An arginine projects from a helix of the target, a DNA-binding helix-turn-helix protein from Kingella, at the edge of a hydrophobic patch bordered by lysines. The binder modelled against this site is an antibody Fv, numbered sequentially along each chain rather than by an antibody convention. All structures described here are predicted, and all outcomes are calculated from their interfaces rather than measured.

Target sequence: MTTPTPPTPKQPRATKNKTTLSAQQRSAFRNQILRELWQGKLTQGQALKRLRIEMLGLKQAQFAKLVGISLPSLSNVENDRVVSVELINKAFKPFGVALSLVPMRFDEMEAMF

Starting design: VH: QVQLQESGPGLVKPSETLSLTCTVSGFSLIFDFWHWVRQAPGKGLEWLGVILNKEYTHYNTPFTSRLTISVDTSKNQFSLKLSSVTAADTAVYYCAREARMVMDHWGQGTLVTVSS VL: EIVLTQSPDFQSVTPKEKVTITCRASQSIDDDFHWYQQKPDQSPKLLIKHISTLQSGIPSRFSGSGSGTDFTLTINSLEAEDAATYYCQQIDFSSVTFGQGTKLEIK

Folding the sequences together gives this model.
């Protein structure tokens, strides 16, 4: 008989404390989620889900109404299913983010700046 | 500490446009929902509309043709314009913050009377 | 549009008695349902959020319950300061409705 490991303390929802943040602090929080996406720690659908819940605190149906897409379409975006670029851009627009083409080589991308 | 304060003319003539501003301190306006609610004398609360991020608006159906809600992030203010007012638009007007589907902060309210 | 109907419209109550206010929705509501208190010449004040969660600073004599279409606000031992009008609310991004209000007076 093994002694059970004590449960990890339940963490509060990440977005509960964000309602008192400045515009700069909220942009930094969004940018952290985007960096995790770029680092491959989050899929595109996972990033959208975190932004929806943690930044806005909206259920899928509420968010779908906000951005003007159907609930099944939002579910497809959040589950990383194949959808149009238009749907992805509508879903990310409230966060100031859209899809774009970037050079695959870093030195070519760096030269543009 | 969050404070919301409504301001604007207390008297508006019929057929003109009612304009109010809510000045917010203690919060950024972006990524929260900002509402206008009114209450005619002796009556209940009536939701007018909401704005998110300067451009995502929704207005209560009776007001869709007359109501505009807008945001000025440089002044940390959001505003209401209600056109073609009548005596029926006489009310106390409140601004409110919504976070996570809860209107947890309200302004003090400002009475607007529509009269000749 | 979801219509909220409160009962009663008015109630005159003896101090220390239990008060029950009901709110019936025209359609089933999830948990984005709240109660507000409004004292004369004041703005509404959040009382109970998400059906049953007391807002910080609200006395424990207030409680909320319900699900689906039927919701209840209870004040277990009424105090004089509780004389006010009480509103139920449902909220969705595109649709916010309030009940018509219940005015409580002290006998």
């Amino acid at each position: 008989m093994t002694t059970p490991t004590p449960p990890t303390p339940k963490q509060p929802r990440a977005t509960k404390n964000k309602t008192t943040l400045s515009a700069q602090q909220r942009s930094a929080f969004r940018n952290q989620i985007l960096r995790e996406l770029w680092q491959g720690k989050l899929t595109q659908g996972q990033a959208l889900k975190r932004l929806r819940i943690e930044m806005l605190g909206l259920k899928q149906a509420q968010f779908a109404k906000l951005v003007g897409i159907s609930l099944p379409s939002l579910s497809n975006v959040e589950n990383d299913r194949v959808v149009s670029v238009e749907l992805i851009n509508k879903a990310f627009k409230p966060f100031g983010v859209a899809l774009s083409l970037v050079p695959m080589r870093f030195d070519e991308m760096e030269a543009m700046f | 500490q969050v404070q919301l304060q409504e301001s604007g003319p207390g008297l508006v003539k019929p057929s003109e446009t009612l304009s109010l501003t809510c000045t917010v301190s203690g919060f950024s306006l972006i990524f929260d929902f900002w509402h206008w609610v009114r209450q005619a004398p002796g009556k209940g609360l009536e939701w007018l509309g909401v704005i998110l991020n300067k451009e995502y608006t929704h207005y209560n159906t009776p007001f869709t043709s007359r109501l505009t809600i807008s945001v000025d992030t440089s002044k940390n203010q959001f505003s209401l314009k209600l056109s073609s007012v009548t005596a029926a638009d006489t009310a106390v007007y409140y601004c409110a913050r919504e976070a996570r589907m809860v209107m947890d902060h309200w302004g003090q309210g400002t009475l607007v009377t529509v009269s000749s | 549009e979801i219509v909220l109907t409160q009962s009663p419209d008015f109630q005159s109550v003896t101090p220390k008695e239990k008060v029950t206010i009901t709110c019936r929705a025209s359609q089933s509501i999830d948990d984005d349902f709240h109660w507000y208190q409004q004292k004369p010449d004041q703005s509404p004040k959040l009382l109970i959020k998400h059906i049953s969660t007391l807002q910080s600073g609200i006395p424990s004599r207030f409680s909320g319950s319900g699900s689906g279409t039927d919701f209840t606000l209870t004040i277990n031992s009424l105090e004089a300061e509780d004389a006010a009008t009480y509103y139920c609310q449902q909220i969705d991004f595109s649709s916010v409705t309030f009940g018509q209000g219940t005015k409580l007076e002290i006998k």

At the start, heavy-chain Asp32 forms a salt bridge with that arginine, Arg26, while the heavy-chain loops cover target Met55, Leu56, Leu58, Leu66 and Pro94. Light-chain aspartates pair with target Lys59 and Lys65. Each variant is made from the running best and compared with it.

## Heavy-chain Phe31→Trp

Heavy-chain Phe31→Trp, in CDR-H1, ranks higher and becomes the running best. Phenylalanine lies against target Arg26, Met55 and Leu56. Tryptophan gives up Leu56 but keeps the others, including a backbone hydrogen bond to Arg26, reaches Ala23, Arg30 and Phe95, and hydrogen-bonds to Ser27. The larger ring's coverage probably outweighs the contacts lost elsewhere with target Thr19 and Thr20.

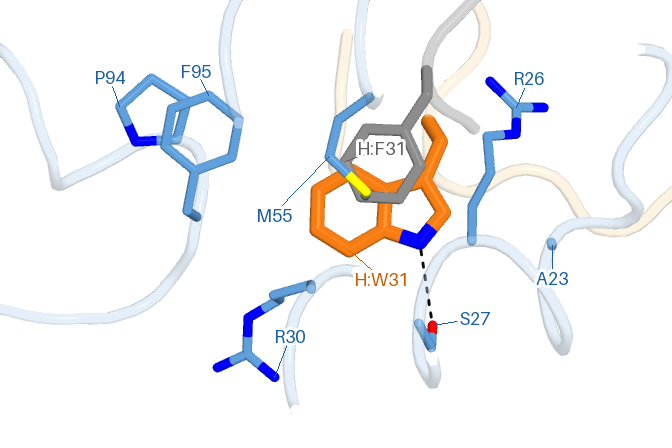
Heavy-chain Phe31→Trp, with the old side chain in gray, the new in orange, and target residues including Arg26, Ser27, Arg30 and Phe95 in blue. Here and below, any dashes link polar atoms that lie close in one sampled model; the text goes by what most predictions agree on, which may be fewer bonds.

## Heavy-chain Asn53→Gln

The calculation favors heavy-chain Asn53→Gln, in CDR-H2, and the edit is carried forward. Both amides hydrogen-bond to the backbone of target Pro94, and heavy-chain Ile30 loses contact with target Ala23. The longer side chain may make its bond more comfortably, but the contacts do not explain the gain.

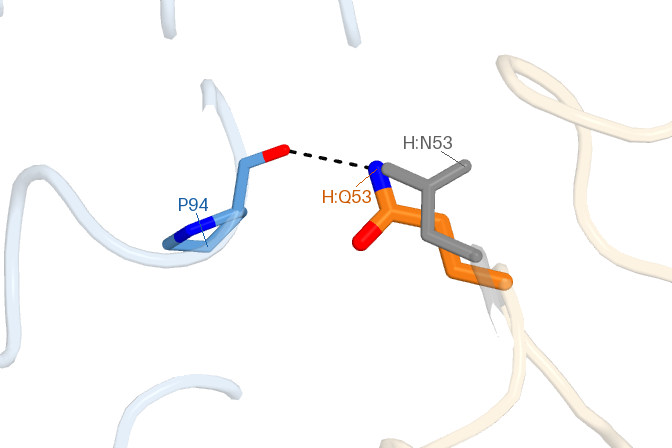
Heavy-chain Asn53→Gln beside target Pro94.

## Heavy-chain Glu55→Trp

Heavy-chain Glu55→Trp ranks far lower. This CDR-H2 glutamate forms a salt bridge with target Lys93, whereas tryptophan only rests against Leu66, Lys93 and Pro94. The pose shifts, parting heavy-chain Leu52 from target Leu56 and heavy-chain Tyr56 from target Pro94. Lost charge pairing and added bulk probably both contribute.

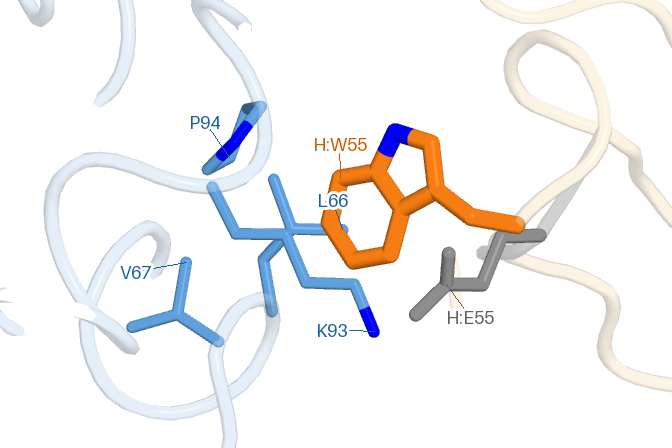
Heavy-chain Glu55→Trp with target Leu66, Val67, Lys93 and Pro94.

## Light-chain Asp32→Pro

Light-chain Asp32→Pro, in CDR-L1, is predicted to weaken binding greatly. The aspartate makes salt bridges with target Arg13 and Lys59 and a hydrogen bond to Gln62. The variant cannot be placed reliably on the target, so its contacts are unknown. Proline removes the charge and restricts the backbone, and either could be responsible.

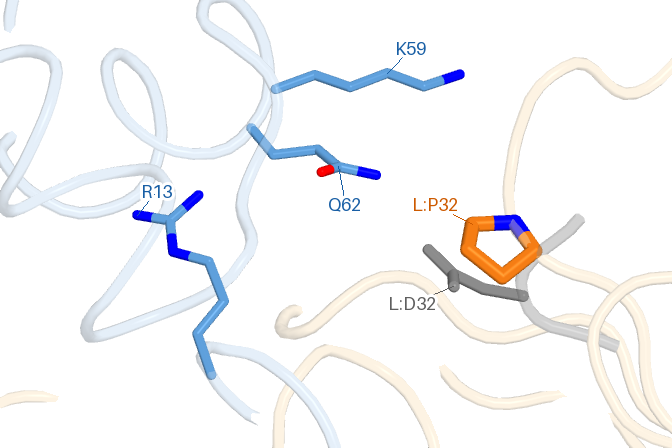
Light-chain Asp32→Pro with target Arg13, Lys59 and Gln62.

## Heavy-chain Glu55→Tyr

With heavy-chain Glu55→Tyr, the design ranks lower. Tyrosine touches target Leu66, Lys93 and Pro94 without forming the salt bridge, and heavy-chain Gln53 and Tyr56 lose their respective hydrogen bond and packing with Pro94. Since both aromatic replacements fare worse, this position seems to need a charge partner for Lys93 more than extra surface.

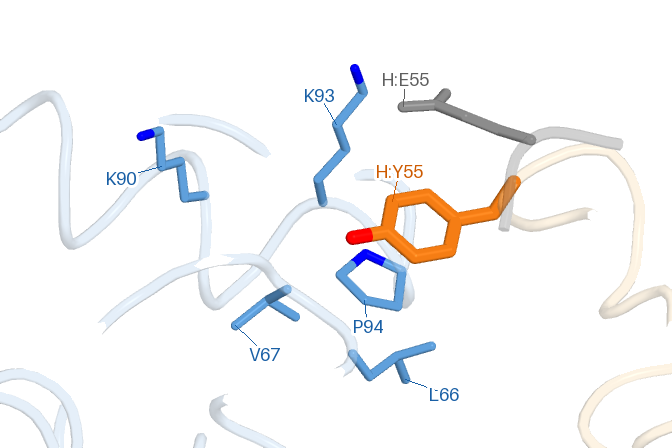
Heavy-chain Glu55→Tyr near target Leu66, Lys90, Lys93 and Pro94.

## Heavy-chain Asp32→Lys

Heavy-chain Asp32→Lys, in CDR-H1, is strongly disfavored by the calculation. The salt bridge with target Arg26 gives way to a close approach of positive charges, and the binder shifts on the target. Repulsion in place of attraction is the likely cause, and a new hydrogen bond from heavy-chain Trp31 to the target's Pro94 backbone does not compensate.

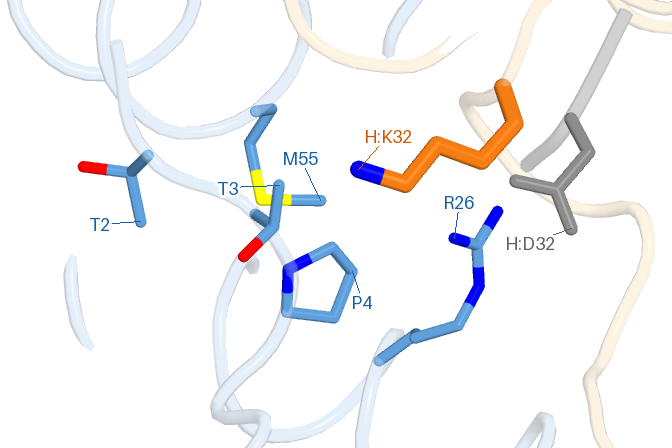
Heavy-chain Asp32→Lys with target residues including Arg26 and Met55.

## Heavy-chain Trp31→Tyr

Heavy-chain Trp31→Tyr leaves the ranking about the same, so tryptophan stays. Tyrosine still meets target Arg26, Met55 and Phe95, adds Leu56, and hydrogen-bonds to Arg30 where tryptophan bonds to Ser27. Unlike the original phenylalanine, both rings reach Arg30 and Phe95, which may be why they serve similarly.

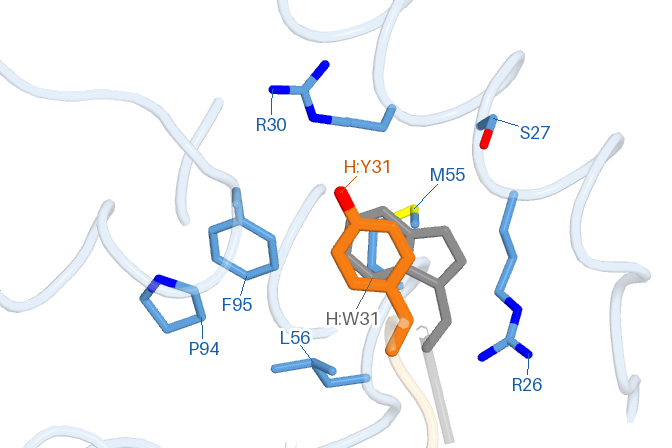
Heavy-chain Trp31→Tyr among target Arg26, Ser27, Arg30, Met55 and Phe95.

## Heavy-chain Leu52→Phe

Heavy-chain Leu52→Phe, in CDR-H2, is predicted to strengthen binding and joins the running best. Its partners remain target Leu56 and Leu66, and the ring plausibly fills the space beside these leucines more completely. Heavy-chain Arg100 also moves away from the like charge of target Arg26 and meets Gly57, so part of the benefit may be indirect.

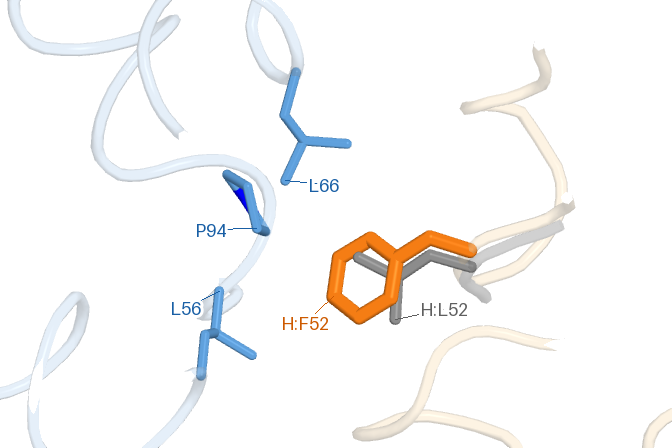
Heavy-chain Leu52→Phe with target Leu56, Leu66 and Pro94.

## Heavy-chain Met101→Leu

The calculation is indifferent to heavy-chain Met101→Leu, in CDR-H3, and methionine is retained. Methionine contacts target Leu58 and Gln62, while leucine keeps only Leu58. A medium-sized hydrophobic side chain against Leu58 appears sufficient.

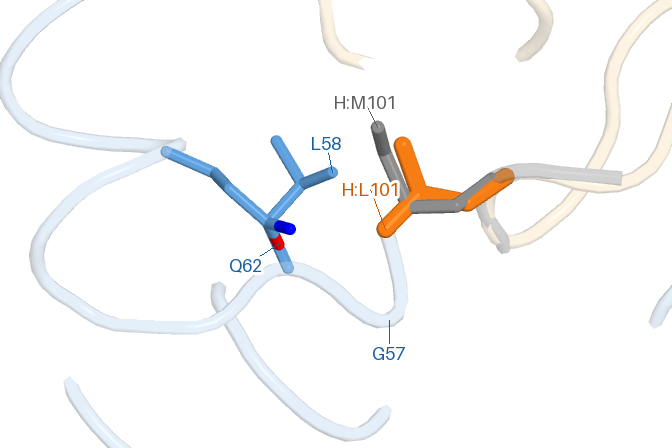
Heavy-chain Met101→Leu beside target Gly57, Leu58 and Gln62.

## Heavy-chain Trp31→Glu

Heavy-chain Trp31→Glu ranks lower. Glutamate gains a salt bridge with target Arg26 but surrenders the ring's packing across Arg26, Arg30, Met55 and Phe95. Heavy-chain Asp32 already supplies a countercharge to Arg26, so another acid probably offers less than aromatic cover of this partly nonpolar surface.

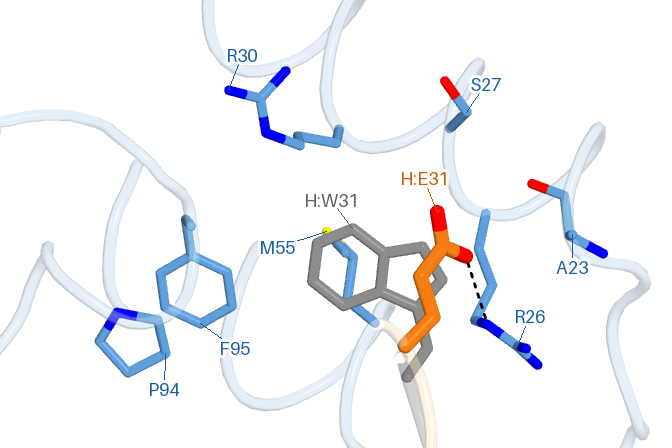
Heavy-chain Trp31→Glu among target Arg26, Arg30, Met55 and Phe95.

## Light-chain Phe93→Met

Light-chain Phe93→Met, in CDR-L3, leaves predicted binding essentially unchanged and is not kept. Phenylalanine touches target Leu66, and the flexible methionine extends to Leu58, Gln62 and Lys65 as well. Touching more residues does not necessarily mean fitting them better.

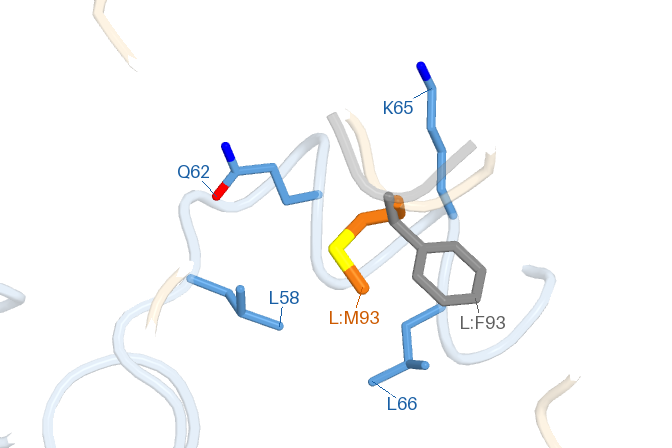
Light-chain Phe93→Met with target Leu58, Gln62, Lys65 and Leu66.

## Heavy-chain Met101→Trp

Heavy-chain Met101→Trp is disfavored by the calculation. Tryptophan preserves the contacts with target Leu58 and Gln62 and adds a hydrogen bond to Gln62, so the contacts do not account for the decline. Given that leucine is tolerated, the rigid indole may simply be too large.

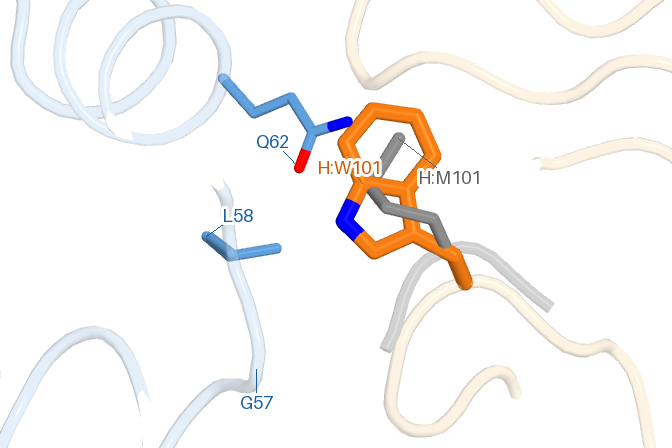
Heavy-chain Met101→Trp beside target Gly57, Leu58 and Gln62.

## Light-chain His50→Asp

Light-chain His50→Asp, in CDR-L2, ranks about level with the running best, which keeps histidine. Neither residue makes a persistent contact with the target. Even against a basic surface, an added acid seems to bring little without a partner in reach.

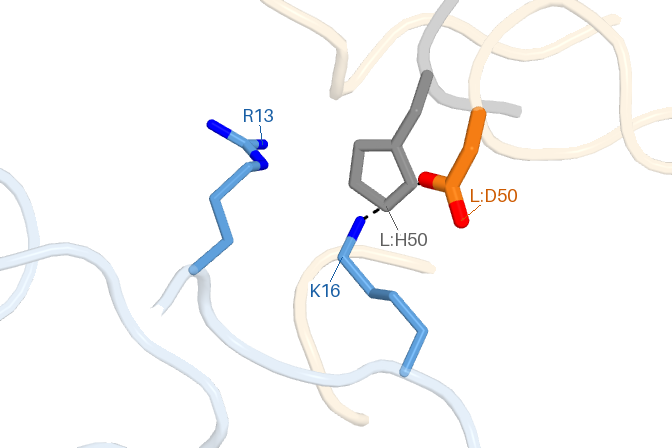
Light-chain His50→Asp with target Arg13 and Lys16.

## Heavy-chain Tyr56→Asp and light-chain Asp31→Pro

Together, heavy-chain Tyr56→Asp and light-chain Asp31→Pro are predicted to weaken binding sharply. In the running best, the tyrosine lies on target Leu66 and Pro94, and the aspartate pairs with target Lys59. No dependable arrangement emerges for the variant. Losing the ring, losing the salt bridge or constraining CDR-L1 could each matter, and their effects cannot be separated.

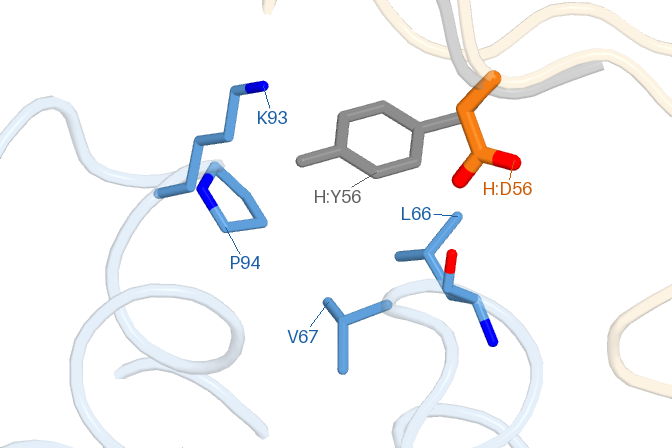
Heavy-chain Tyr56→Asp, with the variant laid onto the earlier design's pose, near target Leu66, Val67, Lys93 and Pro94.

## Heavy-chain Arg100→Lys

Heavy-chain Arg100→Lys, in CDR-H3, makes no appreciable difference to the ranking and is set aside. Arginine hydrogen-bonds to the backbone of target Ile53 and Glu54 and rests on Gly57, while lysine keeps only the Gly57 contact. Those hydrogen bonds apparently contribute little net benefit.

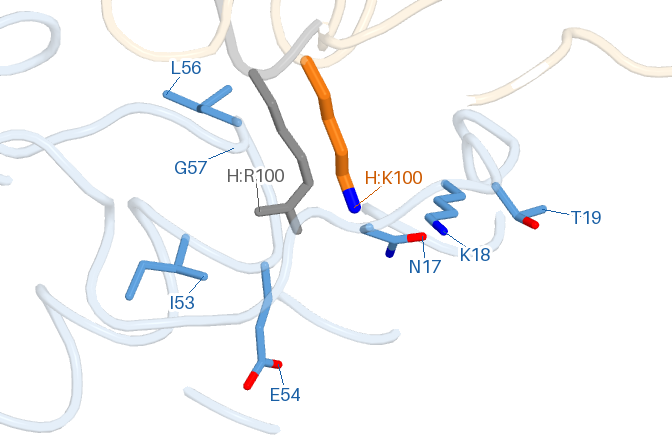
Heavy-chain Arg100→Lys near target Ile53, Glu54 and Gly57.

## Heavy-chain Arg100→Phe

With heavy-chain Arg100→Phe, the variant ranks higher and becomes the running best. The ring trades arginine's hydrogen bonds for packing across target Lys18, Thr19, Arg26, Glu54, Met55, Leu56 and Gly57. Elsewhere, light-chain Asp31 gains a salt bridge with target Arg13. A neutral ring probably suits this spot better than arginine or lysine because it covers nonpolar surface without bringing positive charge toward Lys18 and Arg26.

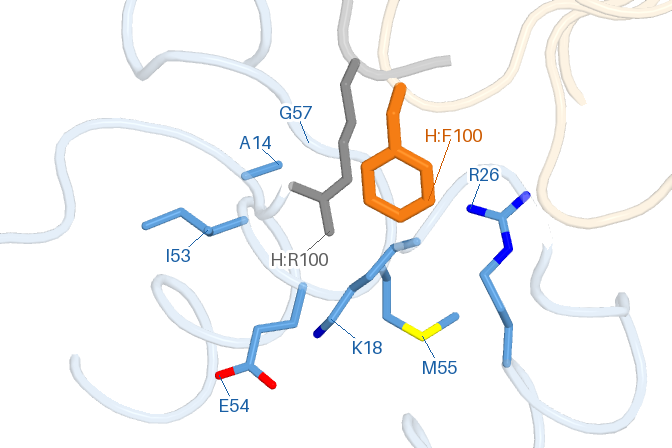
Heavy-chain Arg100→Phe among target Lys18, Arg26, Glu54, Met55 and Gly57.

## Heavy-chain Ala99→Pro and light-chain Phe93→Val

Combining heavy-chain Ala99→Pro with light-chain Phe93→Val is roughly neutral in the calculation, and the running best stands. Alanine only grazes target Thr19 and Arg26, whereas proline sits against Thr19. Valine keeps target Gln62 and Lys65 but exchanges Leu66 for Leu58. The edits may each be neutral, or they may offset one another.

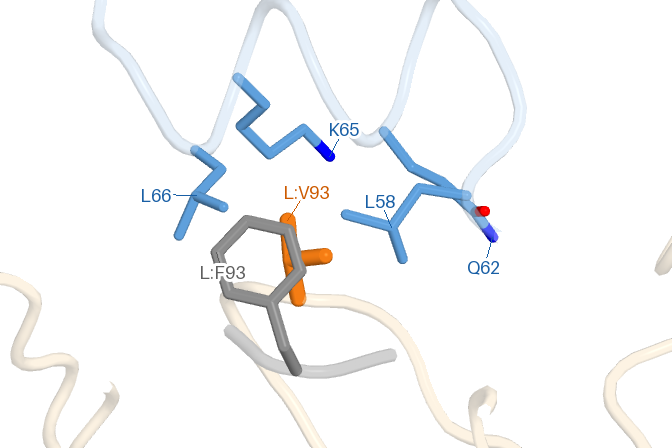
Light-chain Phe93→Val with target Leu58, Gln62, Lys65 and Leu66.

## Heavy-chain His58→Phe and light-chain Phe93→Val

Heavy-chain His58→Phe with light-chain Phe93→Val is predicted to strengthen binding, and both edits are kept. The CDR-H2 histidine has no lasting target contact, but phenylalanine reaches target Leu66. Valine retains target Gln62 and Leu66 and trades Lys65 for Leu58. Fuller hydrophobic enclosure of Leu66 is a plausible explanation, although neither edit is tested alone and the credit belongs to the pair.

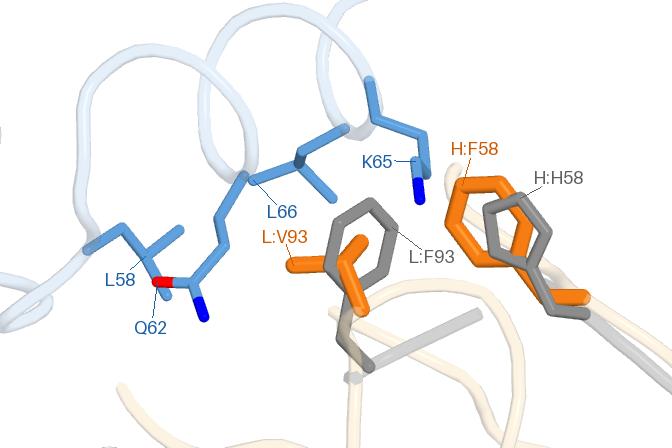
Heavy-chain His58→Phe and light-chain Phe93→Val with target Leu58, Gln62, Lys65 and Leu66.

## The resulting design

The overall best carries heavy-chain Phe31→Trp, Leu52→Phe, Asn53→Gln, His58→Phe and Arg100→Phe, together with light-chain Phe93→Val. It ranks far higher than the start, and its interface is predicted with confidence.

Final design: VH: QVQLQESGPGLVKPSETLSLTCTVSGFSLIWDFWHWVRQAPGKGLEWLGVIFQKEYTFYNTPFTSRLTISVDTSKNQFSLKLSSVTAADTAVYYCAREAFMVMDHWGQGTLVTVSS VL: EIVLTQSPDFQSVTPKEKVTITCRASQSIDDDFHWYQQKPDQSPKLLIKHISTLQSGIPSRFSGSGSGTDFTLTINSLEAEDAATYYCQQIDVSSVTFGQGTKLEIK

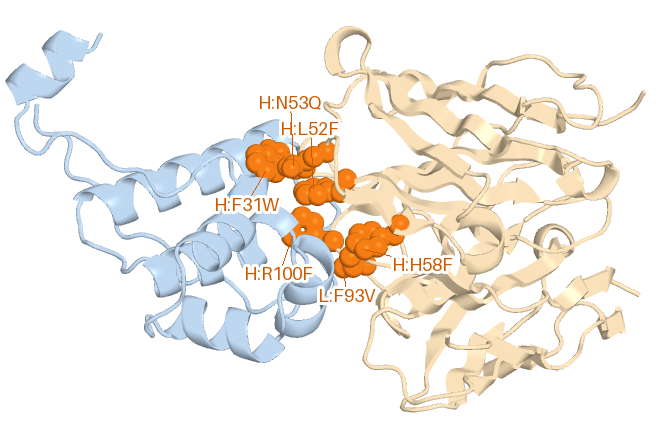
The whole final complex, with the target in pale blue, the binder in pale orange, and side chains that differ from the start as orange spheres.

## What the target wants from a binder

The predictions favor aromatic side chains over the site's hydrophobic center. On the heavy chain, this means tryptophan or tyrosine at 31 against target Arg26, Met55 and Phe95, phenylalanine at 100 beside Arg26 and Met55, and rings at 52 and probably 56 and 58 around target Leu66. Glutamine is preferred to asparagine at heavy-chain 53, and methionine or leucine suits heavy-chain 101. Light-chain 93 appears to accept varied hydrophobic residues.

Around this center, the predictions favor acids with definite partners: heavy-chain Asp32 for target Arg26, heavy-chain Glu55 for target Lys93, and the light-chain aspartates at 30 to 32 for target Lys59. They disfavor positive charge at heavy-chain 32, an acid in place of the ring at heavy-chain 31, aromatics at heavy-chain 55, tryptophan at heavy-chain 101, and proline in the acidic stretch of CDR-L1, most clearly at light-chain 32.